Mutating a minibinder against a catechol 2,3-dioxygenase-like enzyme

An arginine in the target's C-terminal tail stood out at this site, because the starting binder met it in three ways: with a backbone hydrogen bond, a salt bridge and side-chain packing. The target was a catechol 2,3-dioxygenase-like lactoylglutathione lyase family enzyme from Pseudomonadota, and the binder was a 75-residue minibinder. All structures here were predicted, and every outcome came from comparing modelled interfaces, with nothing measured.

Target sequence: MIGYIMVGTNDLTRSLAFYDPILEAMGLEQCWRDDLSASWGKRNDETIPRFFTGYPFDGKAACVGNGGMTAFQLKNAATIDRLYDLAMQNGGSDEGKPGFRPQYGEGFYGAYVRDPDGNKIAFVCFDVRIAG

Starting binder: GEEREVDLEISVPDDKNPEKKREFDVTVWYHYSEKRGNLYVSFEIHNKGVTEKEENDAEEKAMAYAREEIKKERQ

Folding the sequences together gives this model.
């Protein structure tokens, strides 16, 4: 459905310090990096959408559209907890600690952060259960 | 506790022929959070054509598996 996602930055080095550890921990590979942008995905699987960060094409400052959010779907709660911690350790800020969000459905487990440029990022799993 | 991942074959009643069983290939992720005191479980059924009842039955077995494994580890 989605071909790729790009979020803008005003400091690529700082943005990469945030995204490199997070996207590697998700099992993604950096597919491109130059002075203007970087991308992650799977080099040998074109069906996996790529995620980009970089300077805007028109050369003007990047800004965040109010209400925009990119959510990464993960397999379980432990991975979400780990990615949230990596985000906090690497220049991100808190927008919602890991936990259930019952208003979005039974089993919805999510964490929310802002990257160093203020882009809102979510880590979600839709079917987490408590068994004891 | 550390996260565990296991691939199981889970057998449940066939929703259309309850006297028969269907076997599903299921990946189960589970971990016990000492801080929160909860056993978290998620799972993925790799088979197609799974009914809601069959999925619920498989979920119950996946959760039972995780409970038993955590019980063994904490003895």
């Amino acid at each position: 459905m989605i071909g790729y996602i790009m979020v803008g930055t005003n400091d690529l080095t700082r943005s990469l310090a945030f995204y490199d550890p997070i996207l590697e921990a998700m099992g993604l590979e950096q597919c491109w990096r130059d002075d203007l942008s970087a991308s992650w995905g799977k080099r040998n699987d074109e069906t996996i959408p790529r995620f980009f960060t970089g300077y805007p094409f028109d050369g003007k400052a990047a800004c965040v559209g109010n209400g925009g959010m990119t959510a990464f779907q993960l397999k379980n709660a432990a991975t979400i907890d780990r990615l949230y911690d990596l985000a906090m350790q690497n220049g991100g800020s808190d927008e919602g600690k890991p936990g259930f969000r019952p208003q979005y459905g039974e089993g919805f487990y999510g964490a929310y952060v802002r990257d160093p440029d203020g882009n809102k990022i979510a880590f979600v799993c839709f079917d987490v259960r408590i068994a004891g | 506790g550390e996260e565990r991942e296991v691939d199981l074959e889970i057998s449940v009643p066939d929703d259309k022929n309850p006297e028969k069983k269907r076997e599903f290939d299921v990946t189960v992720w589970y971990h016990y959070s000492e801080k929160r005191g909860n056993l978290y479980v998620s799972f993925e059924i790799h088979n197609k054509g799974v009914t809601e009842k069959e999925e619920n039955d498989a979920e119950e077995k996946a959760m039972a598996y995780a409970r038993e494994e955590i019980k063994k580890e904490r003895q």

That arginine was target R129. The binder's third strand ran along the tail, with L39 and V41 making backbone hydrogen bonds to it, while E59, M63 and R67 reached it from the binder's helix. Binder E3, E5, W29 and H31 covered a second patch, around target K75, N76 and A78. Each round was built on the current lead, initially this starting design.

Round 1 was L39Q+F43D, both in the third strand. L39 had lain against target A131 and G132, bonded to their backbone, and F43 had grazed target D127. The calculation disfavored the pair, and it was dropped. The variant could not be placed reliably, so there were no contacts to explain why.

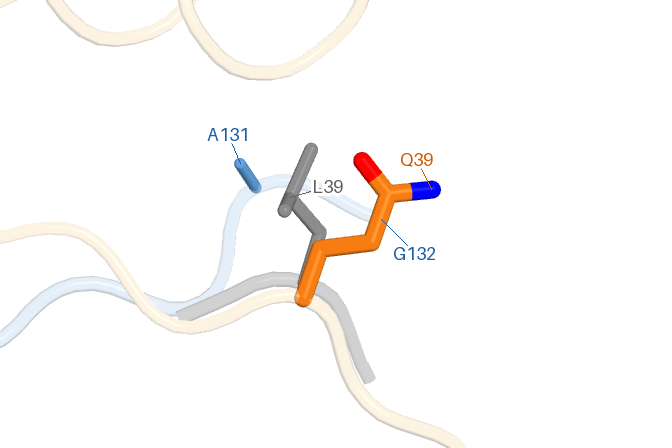
L39Q beside target A131 and G132, with the old side chain gray, the new one orange and target residues blue. Dashes in these pictures mark polar contacts in a single prediction; the discussion ignores those that don't recur across predictions.

Round 2, N38D+Y40L, changed the same strand. N38 had touched target I130, and Y40 had sat among target F100, Y109, V128 and I130. By the model, this variant was more likely to bind, and it became the current lead. D38 still touched I130 and L40 kept all but Y109, while binder R36 and S42 each lost a hydrogen bond. Leucine may fit this hydrophobic cluster more comfortably than tyrosine, though the two mutations were not separated.

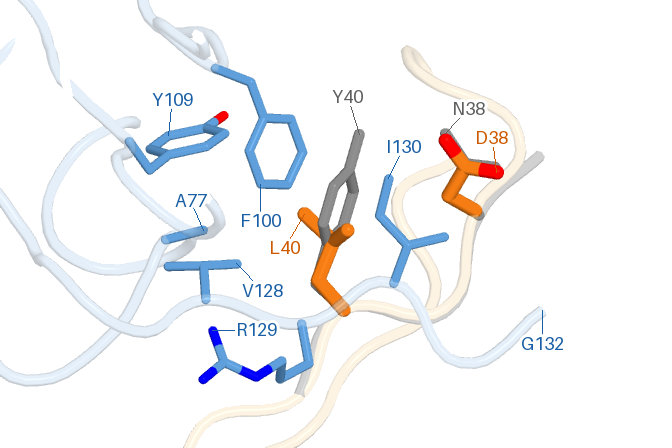
Y40L and N38D with target F100, Y109, V128 and I130.

Round 3 tried V41K+E59D. V41 had paired with the backbone of target R129, and E59 had formed the salt bridge to its side chain. The calculation showed no real preference, so the current lead stayed. Both interactions survived, plausibly because a backbone bond can tolerate a new side chain and aspartate keeps the negative charge.

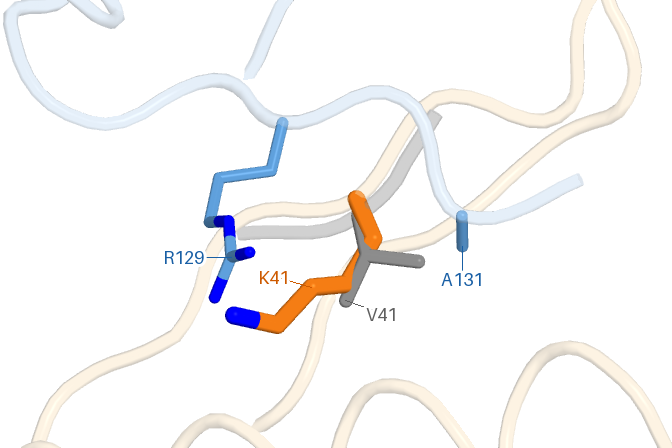
V41K near target R129 and A131.

In round 4, E3H replaced a loop glutamate that had hydrogen-bonded to target N76 and rested on A78. The modelled likelihood of binding was about the same, and the mutation was not kept. Histidine touched A78 without the hydrogen bond, while binder S42 and E44 gained polar contacts with target K75. The lost bond was perhaps worth little, or was compensated.

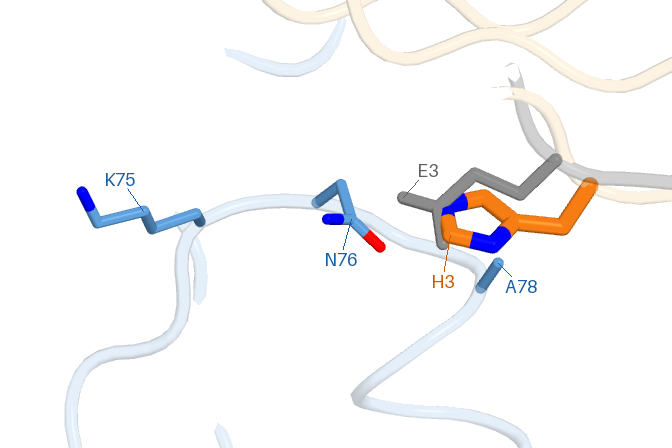
E3H with target K75, N76 and A78.

Round 5 combined E3D+E5I+L39E. E3 had contacted target N76 and A78, first-strand E5 by now only brushed K75, and L39 had lain against A131 and G132. The set was disfavored by the calculation. D3 lost the N76 bond, I5 had no lasting contact, and E39 kept its backbone bonds but stopped packing against A131, to which binder R67 also lost its hydrogen bond. A carboxylate probably suits that alanine poorly, but any of the three could have contributed.

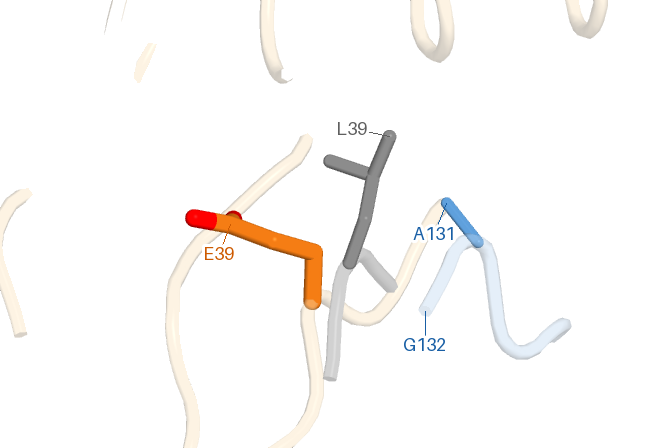
L39E next to target A131 and G132.

Round 6 paired E3R+L40I, altering the binder's contact with target N76 and A78 and its contact with F100, V128 and I130. The model made this variant far less likely to bind and found no dependable placement for it. An arginine near target K75 might be repelled, and isoleucine has a different shape from leucine, but this round could not distinguish those explanations.

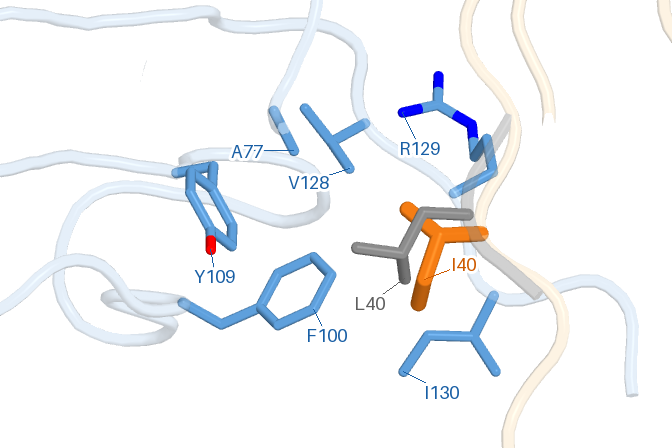
L40I among target F100, Y109, V128 and I130.

Round 7 was L39V+E59Q, where the leucine had touched target A131 and G132 and the glutamate had paired with R129. The calculation rated it level with the current lead, which was retained. V39 preserved both backbone bonds and the packing against A131. Q59 still leaned on R129 without a salt bridge, suggesting that this charge pair was dispensable here.

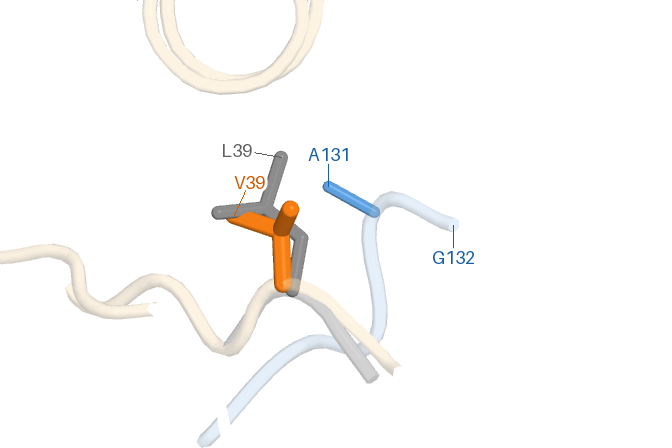
L39V beside target A131 and G132.

Round 8 brought R36L+L39E+L40R. Loop residue R36 had rested on target F100, L39 on the end of the tail, and L40 in the hydrophobic cluster. The calculation strongly disfavored the combination, and no trustworthy complex emerged. Putting two charges against nonpolar surfaces was a likely cause, since charged groups are costly to strip of water.

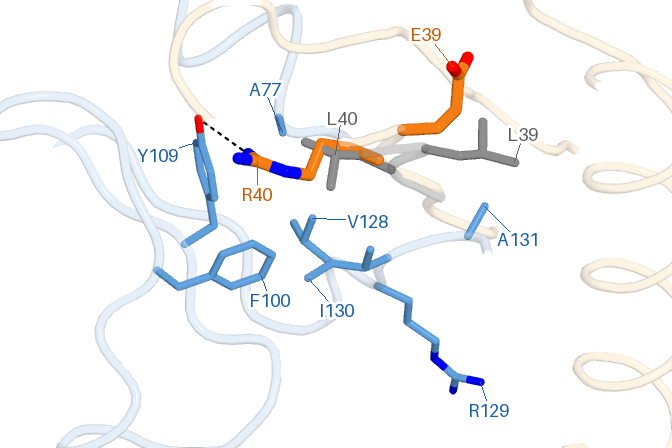
L40R and L39E with target F100, Y109, V128, I130 and A131.

In round 9, E3W+E5W replaced the glutamate at target N76 and A78 and the one skimming K75. Binding became much less likely, by the model. The binder's position was too uncertain to read contacts from, although two bulky indole rings may have been more than this patch could accommodate.

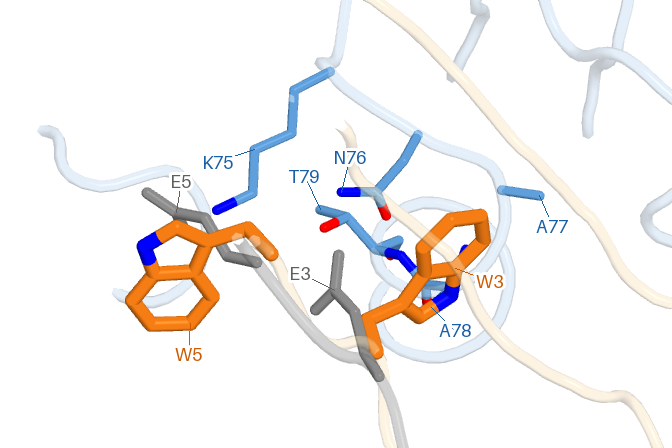
E3W and E5W, overlaid on the earlier design's pose, near target K75, N76 and A78.

Round 10 tested R36Q+L40D. Both old residues had touched target F100, and L40 had also met V128 and I130. This pair was heavily disfavored by the calculation, with no reliable binding geometry. As in round 8, a charge facing the hydrophobic cluster was a reasonable suspect, though it was not tested alone.

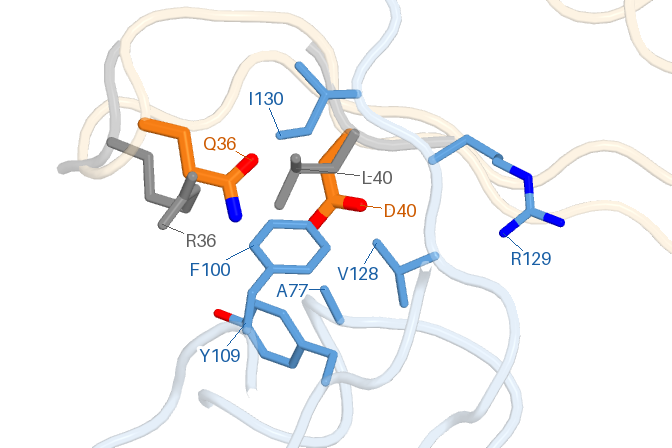
L40D and R36Q, overlaid on the earlier design's pose, with target F100, Y109, V128 and I130.

Round 11, E5D+L39A+E59A, shortened three side chains that had respectively grazed target K75, covered A131 and G132, and paired with R129. The model judged the result far less likely to bind and could not settle on a placement. Unlike the valine and glutamine of round 7, two alanines may have left too little surface against the tail.

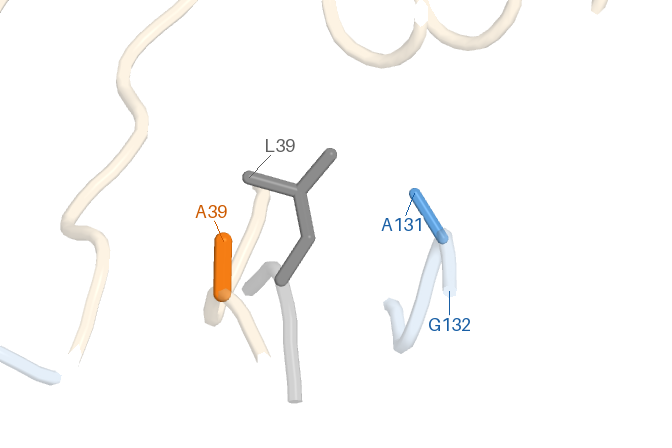
L39A, overlaid on the earlier design's pose, beside target A131 and G132.

Round 12 made the single mutation E3L, at the glutamate that had bonded to target N76 and touched A78. It was strongly favored by the calculation and joined the current lead. Leucine lay against both N76 and A78, binder S42 bonded to the backbone of target K75, and binder E44 formed a salt bridge with that lysine. Those K75 contacts had also appeared with E3H, to no benefit, so the likelier explanation was the fit of a medium-sized aliphatic side chain over N76 and A78.

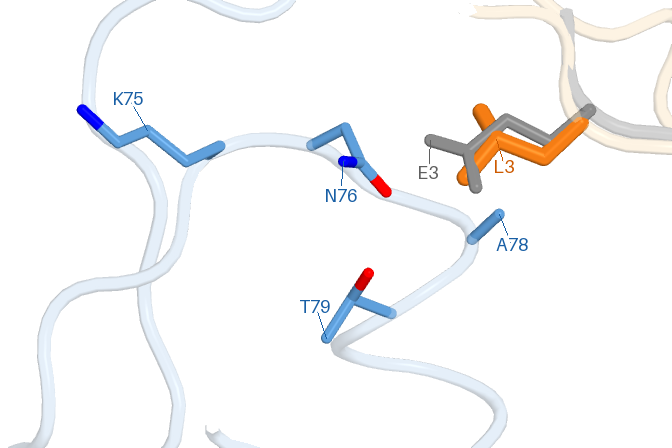
E3L with target K75, N76, A78 and T79.

Round 13 was L39F+S42A, in the third strand. L39 had engaged target A131 and G132, and S42 the backbone of K75. By the model, the variant was much less likely to bind. F39 kept only the backbone bond to A131, and A42 touched N76 but had no hydroxyl to offer K75. Binder E59 and R67 also lost packing against the tail. The ring may have been too large there, although the missing serine bond could have mattered too.

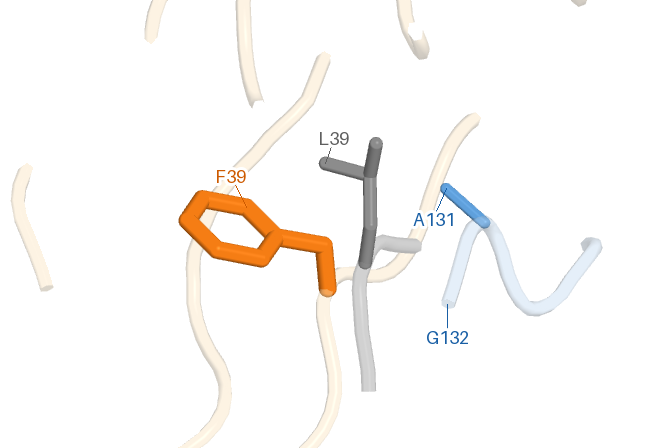
L39F next to target A131 and G132.

Round 14 changed two loop neighbors with K35R+R36Q. K35 had made no lasting target contact, and R36 had leaned on target F100. The calculation favored the pair, and both were carried forward. R35 formed salt bridges with D81 and D85 on a target helix and touched P98, while Q36 bonded to the P98 backbone and met Y109. Arginine's broad guanidinium group seems well suited to two acids one helical turn apart, but the gain could have come from either mutation.

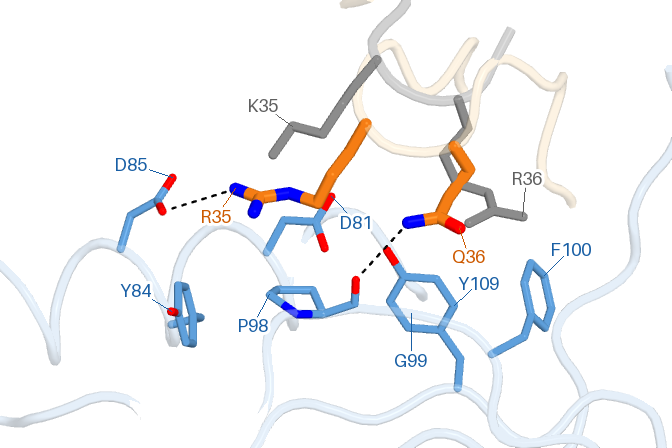
K35R and R36Q with target D81, D85, P98, F100 and Y109.

Round 15 tried Y32K+Q36K+D38N. Second-strand Y32 had just reached target G132, Q36 had contacted P98 and Y109, and D38 had touched I130. The trio was sharply disfavored by the calculation. Neither lysine held a target contact, N38 stayed on I130, and binder R35 lost its bridge to target D81. Losing the loop's polar contacts probably hurt, and the added positive charge around R35 may have contributed.

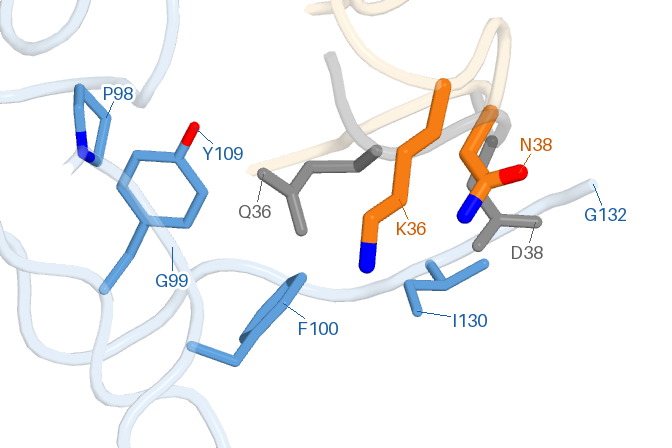
Q36K and D38N near target P98, F100, Y109 and I130.

Round 16 was F43S+N56K+M63N. F43 had skimmed target D127, while in the binder's helix N56 had no steady partner and M63 had lain against target R129 and A131. The model found this variant more likely to bind, making it the current lead. S43 made a backbone hydrogen bond with D127, and both S43 and N63 hydrogen-bonded to R129. N63 still touched A131, K56 held no contact, and binder L39 lost its bond to target G132. Polar partners around the arginine plausibly helped, though no mutation was isolated.

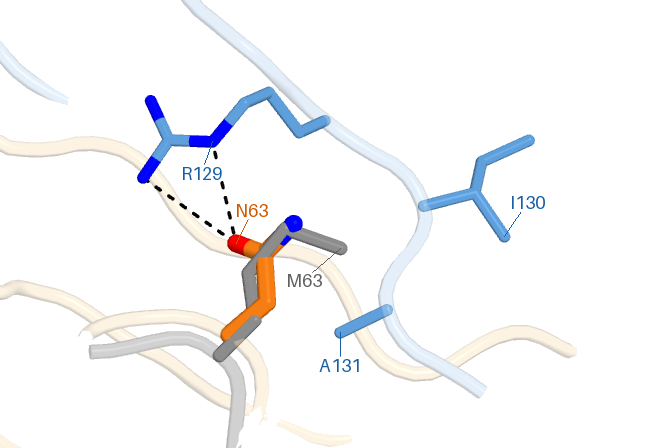
M63N with target R129, I130 and A131.

In round 17, W29Y swapped the second-strand tryptophan that had covered target K75 and N76. The calculation disfavored it. Tyrosine touched the same residues, but binder S43 lost its bonds to target D127 and R129, and binder E59 no longer packed against R129. The larger ring may have helped seat the sheet so that those contacts could form.

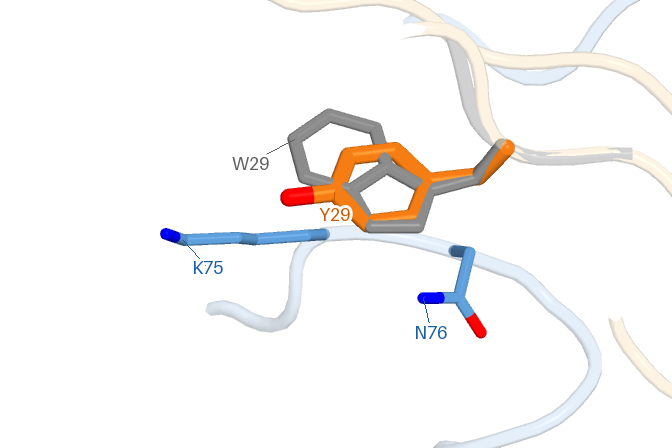
W29Y against target K75 and N76.

Round 18 tested L40I alone, with the leucine by then touching target F100, Y109, V128 and I130. Binding was less likely, by the model, and the leucine stayed. Isoleucine reached only F100 and I130. Since the two are isomers, shape was the probable cause: branching next to the backbone seemed to fill this cluster less well.

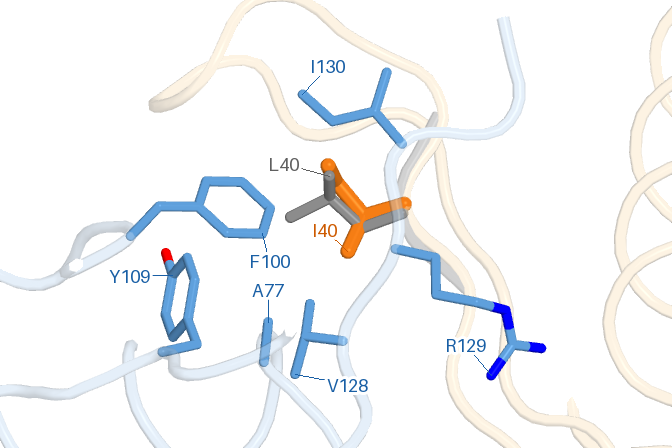
L40I with target F100, Y109, V128 and I130.

The best design overall was the one from round 16, which the calculation strongly favored over the start and whose interface was predicted with confidence. It carried E3L+K35R+R36Q+N38D+Y40L+F43S+N56K+M63N.

Final binder: GELREVDLEISVPDDKNPEKKREFDVTVWYHYSERQGDLLVSSEIHNKGVTEKEEKDAEEKANAYAREEIKKERQ

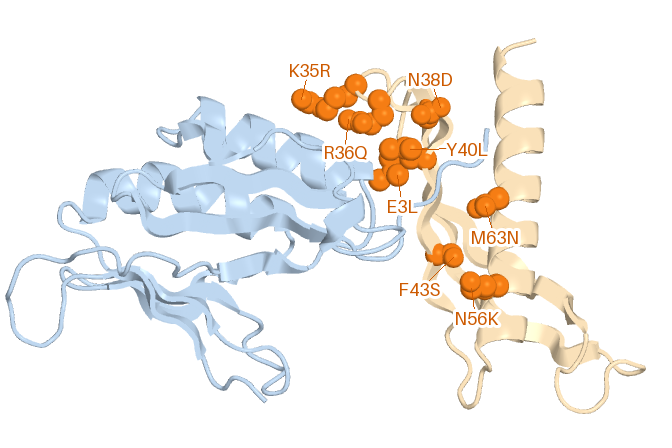
The whole final complex, with the target pale blue, the binder pale orange and side chains that differ from the start as orange spheres.

The predictions favored a binder that paired a strand with the target's tail through the backbone of positions 39 and 41, supported by nonpolar side chains of the right shape. Single mutations gave the clearest evidence: leucine at 3 over target N76 and A78, tryptophan at 29 over K75 and N76, and leucine at 40 among F100, Y109, V128 and I130. Position 39 appeared to suit leucine or valine. The favored polar groups, supported only by combined mutations, were arginine at 35 for target D81 and D85, glutamine at 36 for the P98 backbone, serine at 42 for the K75 backbone, and serine at 43 with asparagine at 63 for R129.

The model argued against isoleucine at binder position 40 and tyrosine at 29. With less certainty about individual causes, it also argued against a charge at 40, a polar, tiny or aromatic residue at 39, paired tryptophans at 3 and 5, and lysines at 32 and 36.